# Substitutions in a minibinder against V-type ATP synthase subunit F

The target was bacterial V-type ATP synthase subunit F, a component of the enzyme's central stalk.

Target sequence: MMEIALIGDRHTIYGFRLAGIKKTFLIEDSRQEDIRGILKDLFEDSTALILITEKIAAKIRVLLEEANRFRKGIMPIILQIPDSGGPLISAVDPMRELIKRTVGFEIA

The site combined a helical stretch running from His11 to Ala19 with strand residues including Ile4, Leu49, Ile77, Leu79 and Ile81. Loop residues such as Met2, Ile74, Pro82 and Ser84 bordered this largely nonpolar surface.

Starting binder, 92 residues: DDDIDEEFDKKIELYKEVKELIKKVIKAFKKIYKDDDDDDFDEDKLEDEFDESLKEFFEELIKNAKKLLKDAGYDEDEIKKKIKKFIKKLSS

Computed backbone of the complex, before any changes:
């Protein structure tokens, strides 16, 4: 079974854990070195897919690019997903505005 | 000797797993919002947002498969045939 990892905010992680994702990472207060360690471990493990919420992906873009440069092959795939469960749980229109994807992660 | 068919099967299984995961995630959020009596929850909007991410994943898997074939030395005609077959399996 291929492994899927999620890096996201607290609400997104909660929803995905209820849906069965085991490997989740909350990095709200994490230092850059700790985040770098998480990414290194994910690229070294048999991780097939890393899901990252849009706001967090933008925040750690440099660290993601850094980790991606050391990739040896075509895995893991990094996929940006909307922040569906975050601070928008009580608002409809702001959720749509914030979830709208403007930047993708292309893996070369 | 890399087993190209095995790598394609892994990609197909991963795509199906992500599709099922998204369905479960939407159901989970629907239940959470229903329990909070939140009339502002719009399941269709959430489905549309995740559908966009799923389209991007589909495209990325195709790019990934093409690179695998190119690195393995297949010519363009062979790549087209194998990618057409791969797309059919992804869509099935």
């Amino acid at each position: 079974m291929m492994e899927i990892a999620l890096i996201g905010d607290r609400h997104t992680i909660y929803g995905f854990r209820l849906a069965g994702i085991k490997k989740t990472f909350l990095i709200e207060d994490s230092r850059q070195e700790d985040i770098r360690g998480i990414l290194k471990d994910l690229f070294e493990d048999s991780t097939a897919l890393i899901l990252i919420t849009e706001k967090i992906a933008a925040k750690i873009r440099v660290l993601l690019e850094e980790a991606n440069r050391f990739r040896k092959g075509i895995m893991p795939i990094i996929l940006q997903i909307p922040d569906s469960g975050g601070p928008l749980i009580s608002a409809v229109d702001p959720m749509r505005e914030l979830i709208k994807r403007t930047v993708g992660f292309e893996i070369a | 000797d890399d087993d190209i068919d095995e790598e394609f099967d892994k990609k197909i299984e991963l795509y199906k797993e992500v599709k099922e995961l998204i369905k479960k995630v939407i159901k989970a959020f629907k239940k959470i919002y229903k329990d909070d009596d939140d009339d502002d929850f719009d399941e269709d909007k959430l489905e549309d947002e995740f559908d966009e991410s799923l389209k991007e994943f589909f495209e990325e898997l195709i790019k990934n498969a093409k690179k695998l074939l190119k690195d393995a030395g297949y010519d363009e005609d062979e790549i087209k045939k194998k990618i057409k077959k791969f797309i059919k399996k992804l869509s099935s």

The binder met the site with its first two helices. Each design was compared with the parent sequence, meaning the best one up to that point. All structures and binding effects described here were computed, not measured.

## Design 1: K10Q + L61V

The predicted effect of K10Q + L61V was negative. In the first helix, Gln10 lay against target Met2 as Lys10 had, and in the second, Val61 only grazed target Ile77, like Leu61 before it. The binder shifted, but these similar contacts did not explain the loss.

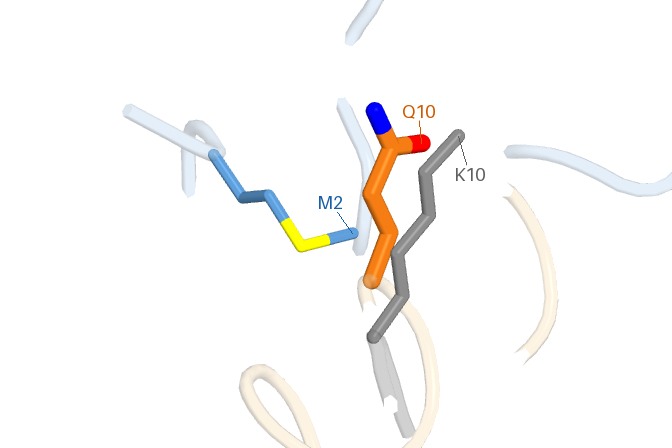
K10Q beside target Met2, with the old side chain in gray, the new one in orange and the target in blue. In every panel, a dashed line is a polar contact in that particular model; the text counts only contacts that most of the models share.

## Design 2: L21Y + K67L

L21Y + K67L had a strongly negative predicted effect, and the complex could not be modelled reliably. Binder Leu21 had nestled against target Phe16, Ala19 and Ile21, while Lys67 had rested on target Ile74. A bulky, hydroxyl-bearing tyrosine may have fitted the nonpolar patch poorly, though either substitution could have been responsible.

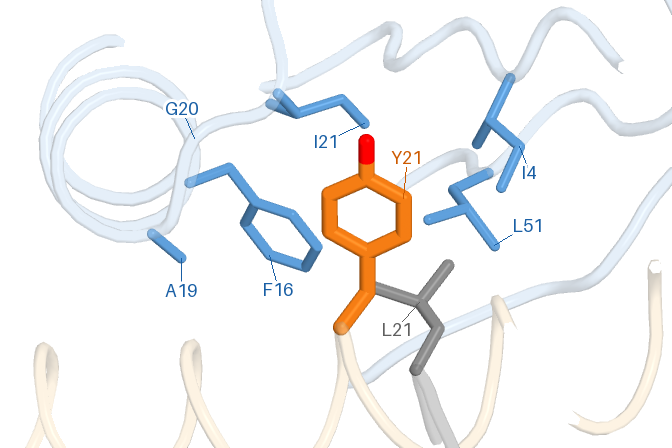
L21Y with target Ile4, Phe16, Ala19, Gly20, Ile21 and Leu51.

## Design 3: K24D

For K24D, the predicted effect was neutral. Both side chains at this first-helix position touched target Ala19. Alanine offers no charge to pair with, which may be why the reversal mattered little. The parent sequence was kept.

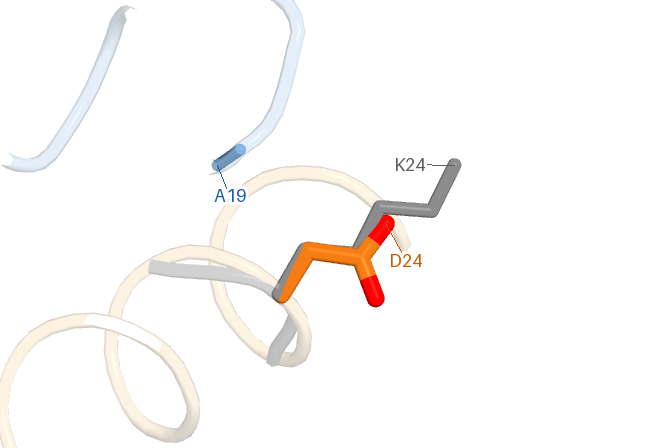
K24D beside target Ala19, with the old binder overlaid on the new pose.

## Design 4: L14F

L14F made no appreciable difference to predicted binding. The ring kept the leucine's contacts with target Met2, Ile4 and Ala48 and also reached target Leu49. Some packing appeared elsewhere, but binder Lys10 left target Met2, and binder Asn64 lost its hydrogen bond to the target Ile74 backbone. The pocket seemed to accept a larger hydrophobic residue without rewarding it, and Leu14 stayed.

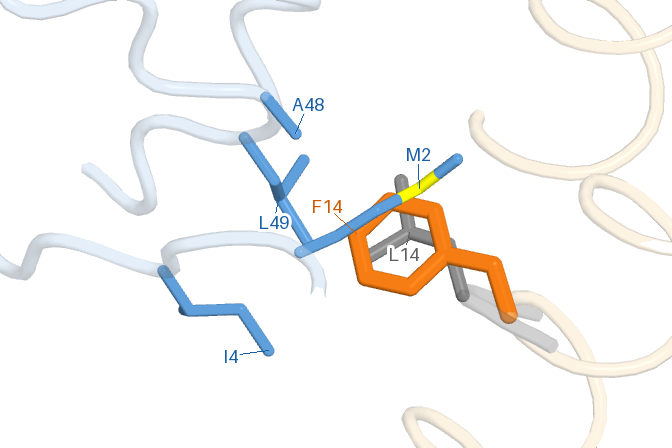
L14F among target Met2, Ile4, Ala48 and Leu49.

## Design 5: K45Y + F57M

With K45Y + F57M, the predicted effect was strongly negative. No dependable binding arrangement emerged. Both positions lay in the second helix, where Lys45 had made no lasting target contact and Phe57 had covered target Leu49, Ile77 and Leu79. Losing that ring was one possible cause, but this pair could not separate it from the new tyrosine.

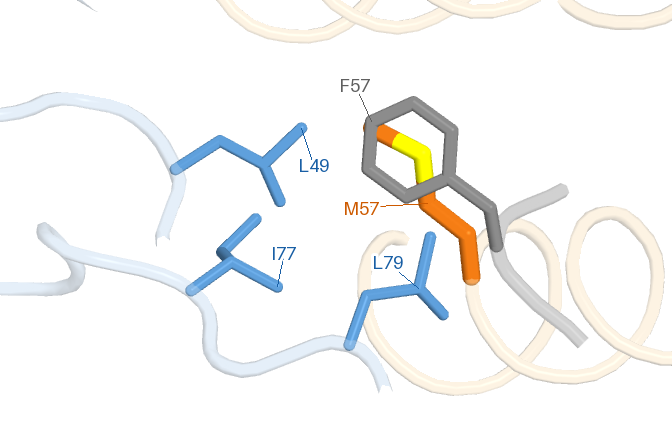
F57M with target Leu49, Ile77 and Leu79.

## Design 6: D38E + F57M

D38E + F57M was neutral in the prediction. Binder loop position 38 made no persistent target contact with either acid. Met57 held target Leu49 and Leu79 but released Ile77, which binder Leu61 picked up as the binder shifted, and binder Ser53 settled on target Leu79.

Methionine could therefore serve on this nonpolar strand surface, suggesting that design 5 had suffered from K45Y or from that particular combination. Neither substitution was retained.

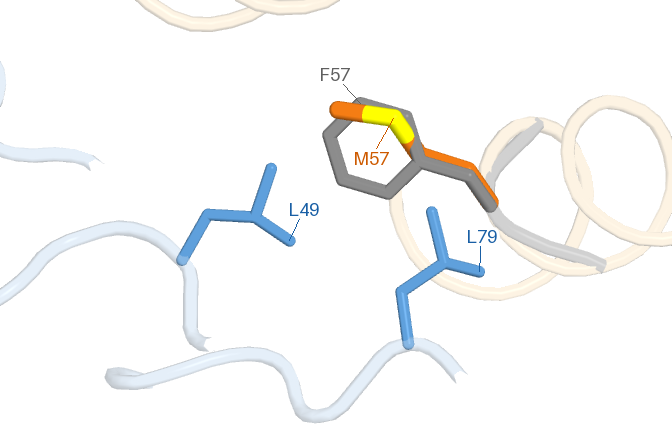
F57M beside target Leu49 and Leu79, with the old binder overlaid on the new pose.

## Design 7: F57Y

On its own, F57Y had a large negative effect on predicted binding. The binder could no longer be placed with confidence. The only addition was a hydroxyl on the ring that had faced target Leu49, Ile77 and Leu79. These side chains cannot accept or donate hydrogen bonds, so the polar tip was probably costly to bury or too long to fit, problems that flexible, nonpolar methionine would have avoided.

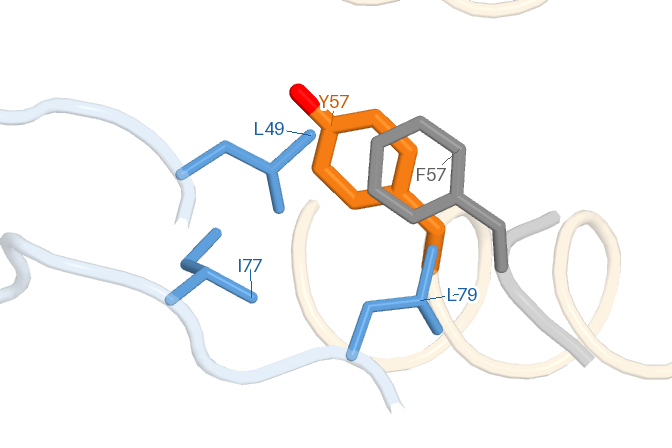
F57Y with target Leu49, Ile77 and Leu79.

## Design 8: S53V

The predicted effect of S53V was positive. Ser53, in the second helix, had only brushed the target stretch from Leu79 to Pro82, whereas valine packed against Leu79, Ile81 and Pro82. Replacing a small polar group with a branched nonpolar one plausibly filled a hydrophobic gap.

The binder also repositioned. Its Phe29 left target Ser84 and gained His11 and Phe16, its Tyr33 reached target His11, and its Phe50 moved off target Pro82. This design became the parent sequence.

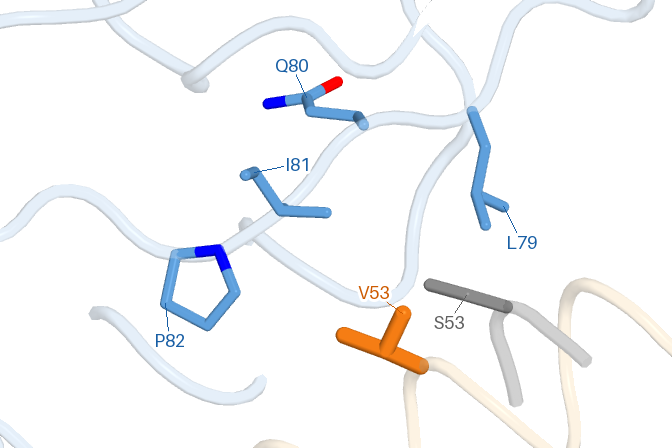
S53V against target Leu79, Gln80, Ile81 and Pro82.

## Design 9: K11L + D36E

K11L + D36E also gave a positive predicted effect. In the first helix, Lys11 had hardly reached target Ile74 and Met75, while leucine made a nonpolar contact with Ile74. Farther along, Glu36 formed a hydrogen bond to target His11, where the shorter aspartate had had no regular partner.

Binder Glu13 gained target Met2 and binder Phe50 regained target Pro82, although binder Asn64 lost its backbone hydrogen bond and its contact with target Ile77. Either substitution could have supplied the benefit, and both entered the parent sequence.

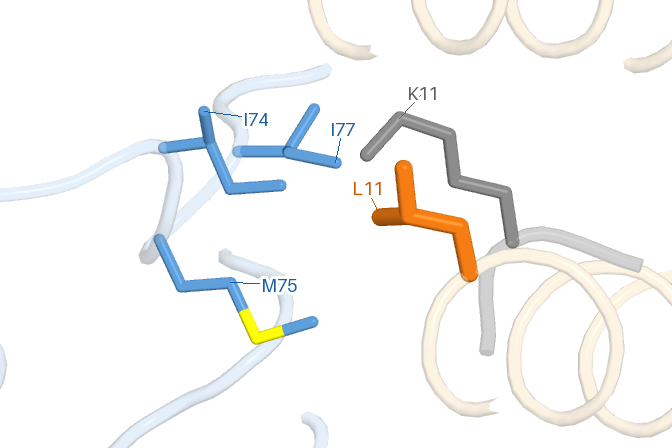
K11L near target Ile74, Met75 and Ile77.

## Design 10: E13F + F29N

For E13F + F29N, the predicted effect was negative. Phe13 touched target Met2 as the glutamate had. Binder Phe29 had spanned target His11, Thr12, Gly15 and Phe16, but asparagine left that helix for target Pro87. The binder shifted, and its Tyr33 and Glu36 both lost target His11, while its Glu49 gained a hydrogen bond to target Ser84. Removing the broad aromatic face seemed the likelier cause, though it was not tested alone.

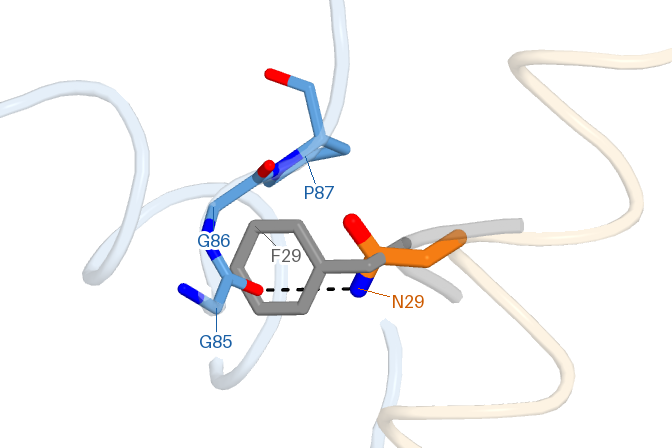
F29N near target Gly85, Gly86 and Pro87, with the old binder overlaid on the new pose.

## Design 11: E36R + E49D

E36R + E49D left predicted binding about level. Arg36 only skimmed target His11, without the glutamate's hydrogen bond, and the shortened binder Asp49 drew back from target Pro82. Neither original contact appeared essential, and the parent sequence stood.

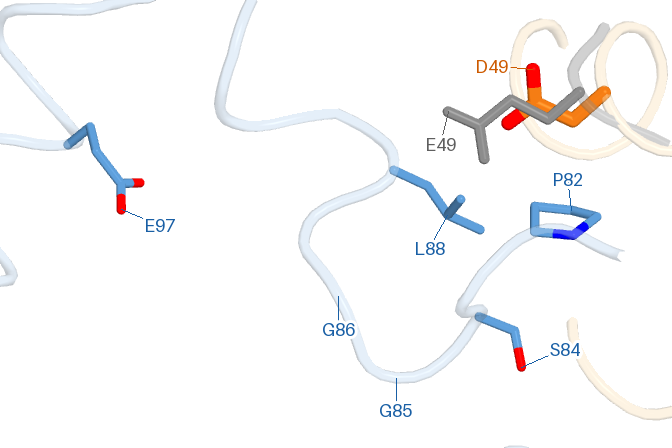
E49D with target Pro82, Ser84, Gly85, Gly86, Leu88 and Glu97.

## Design 12: F29W + Y33S

The predicted effect of F29W + Y33S was neutral. Trp29 kept target Gly15 and Phe16, trading His11 and Thr12 for Gly86 and Pro87. Ser33 touched target Pro87 in place of the tyrosine's contact with His11, and the binder's Glu36 hydrogen bond disappeared. Unlike asparagine, tryptophan still covered part of the target helix, consistent with a preference for an aromatic residue here. The pair was not adopted.

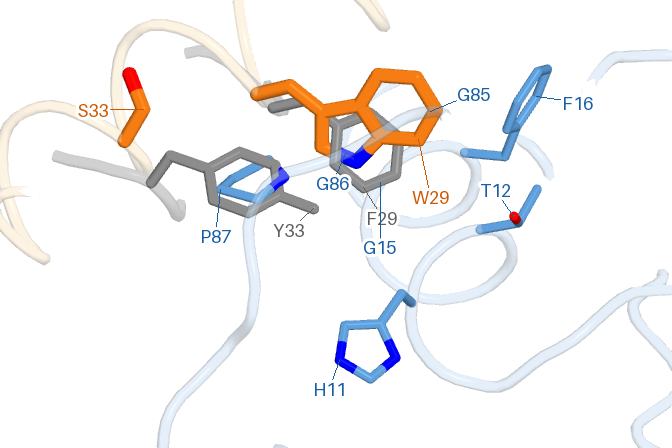
F29W + Y33S with target His11, Thr12, Gly15, Phe16, Gly85, Gly86 and Pro87.

## Design 13: K45E + L68F

Little changed in the prediction with K45E + L68F. Glu45, like the lysine, had no stable target partner. Phe68 kept the leucine's contact with target Ile74 and added Gly73. Small gains appeared nearby, but binder Leu14 lost target Leu49. Extra bulk along this loop seemed to offer little, so the parent sequence remained.

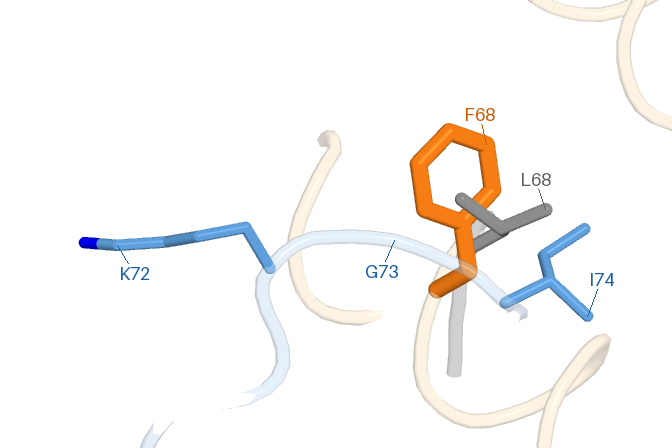
L68F near target Lys72, Gly73 and Ile74, with the old binder overlaid on the new pose.

## Design 14: E13A + L14V

E13A + L14V produced a strongly negative predicted effect. Ala13 lost the glutamate's contact with target Met2. Val14 still touched target Met2 and Ala48 but fell short of the strand residues Ile4 and Leu49, and the binder's Glu36 hydrogen bond went too. Valine may have underfilled a pocket that leucine and phenylalanine both reached into, and it is also less favorable in a helix.

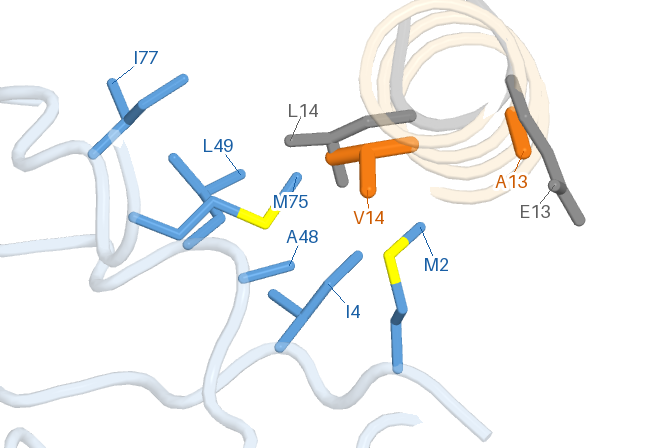
E13A + L14V with target Met2, Ile4, Ala48, Leu49, Met75 and Ile77.

## Design 15: K24L

K24L was predicted to be neutral and was not kept. Leucine touched target Ala19, just as lysine and aspartate had. Similar results for basic, acidic and nonpolar residues suggested that this position placed few demands on its side chain.

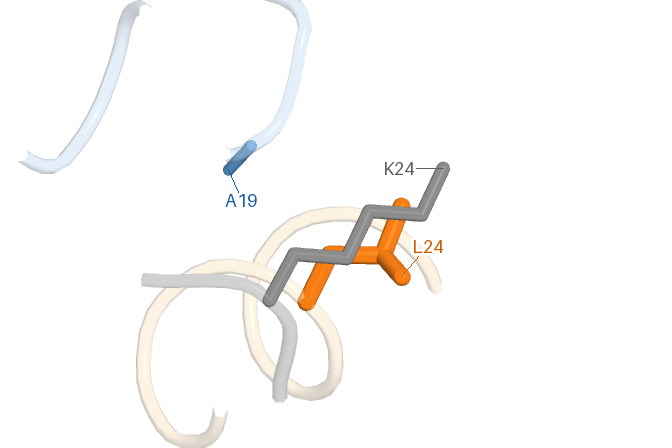
K24L beside target Ala19.

## Design 16: E36A + E56Y

For E36A + E56Y, the predicted effect was negligible. Ala36 gave up the hydrogen bond to target His11, while Tyr56 lay on target Leu79, which the glutamate had scarcely touched. A gain and a loss may have cancelled, or both may have been minor. The parent sequence was unchanged.

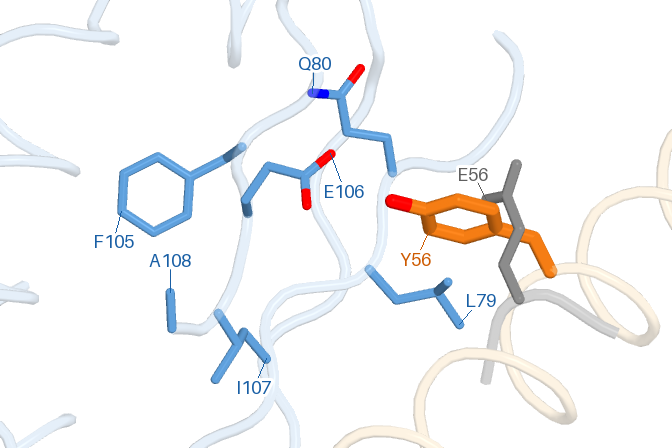
E56Y with target Leu79, Gln80, Phe105, Glu106, Ile107 and Ala108.

## Design 17: E13A

Alone, E13A had a neutral predicted effect and was not retained. Alanine kept only a faint contact with target Met2, binder Glu17 reached target Ile4, and the binder's Glu36 hydrogen bond was again absent. This pointed to L14V as the main liability in design 14, at least alongside Ala13.

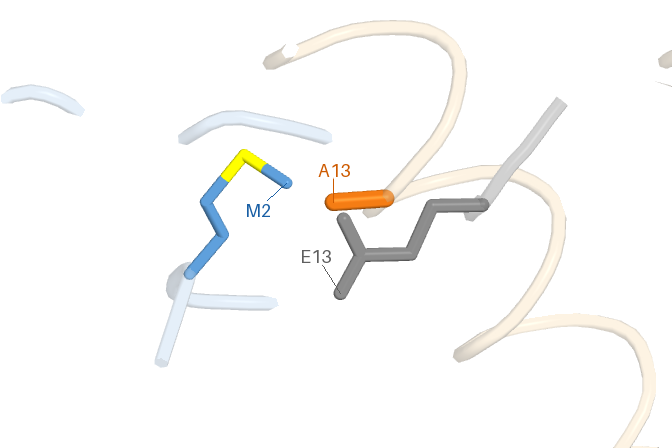
E13A beside target Met2.

## Design 18: F50Y + N64A

F50Y + N64A had a positive predicted effect. In the second helix, Tyr50 kept the phenylalanine's contacts with target Phe16 and Pro82, and Ala64 touched target Ile74 as the asparagine had. Binder Glu49 gained target Pro87 and binder Lys67 gained target Ile74, while the Glu36 hydrogen bond was lost.

Alanine may have steadied the helix, and the hydroxyl may have had more room than at position 57, but the contacts did not show which substitution helped. Both were carried forward.

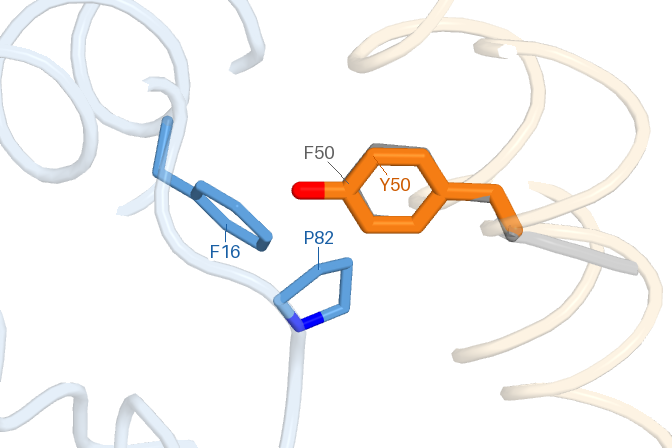
F50Y against target Phe16 and Pro82, with the old binder overlaid on the new pose.

## The resulting binder

Design 18 was the best overall, carrying K11L + D36E + F50Y + S53V + N64A. Its interface was modelled with confidence, and its predicted binding was far better than that of the starting design.

Final sequence: DDDIDEEFDKLIELYKEVKELIKKVIKAFKKIYKDEDDDDFDEDKLEDEYDEVLKEFFEELIKAAKKLLKDAGYDEDEIKKKIKKFIKKLSS

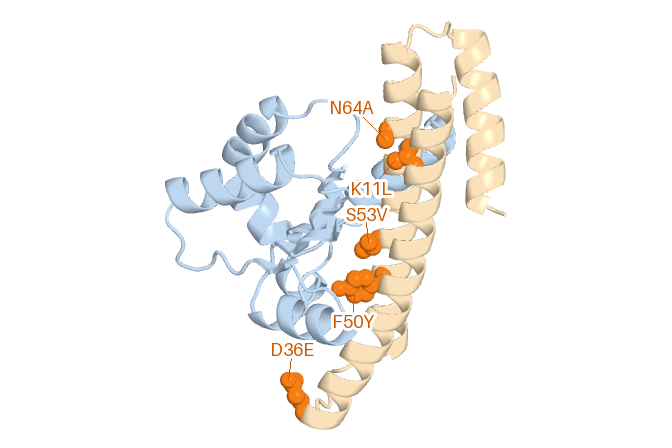
The whole final complex, with the target in pale blue, the binder in pale orange and the side chains that differ from the start as orange spheres.

## What the predictions favored at this site

The predictions favored well-fitted nonpolar side chains over the target's strands. Binder position 14 suited leucine or phenylalanine, long enough to reach target Ile4. Position 53 preferred valine to serine against target Leu79, Ile81 and Pro82, the only gain traced to a single substitution. Position 57 suited phenylalanine and could accept methionine over target Leu49 and Leu79.

Against the target helix, the predictions favored an aromatic residue at binder position 29, with Leu21, Val25 and Ile32 supplying further nonpolar contact. Binder Tyr50, against target Phe16 and Pro82, and binder Leu11 and Ala64, against target Ile74, each came from an improved pair. Binder positions 13, 24 and 36 were permissive, and the hydrogen bond to target His11 appeared dispensable.

The clearest substitution to avoid was F57Y, followed by L14V. L21Y, F29N and K45Y were also suspect, although each was seen only alongside another change.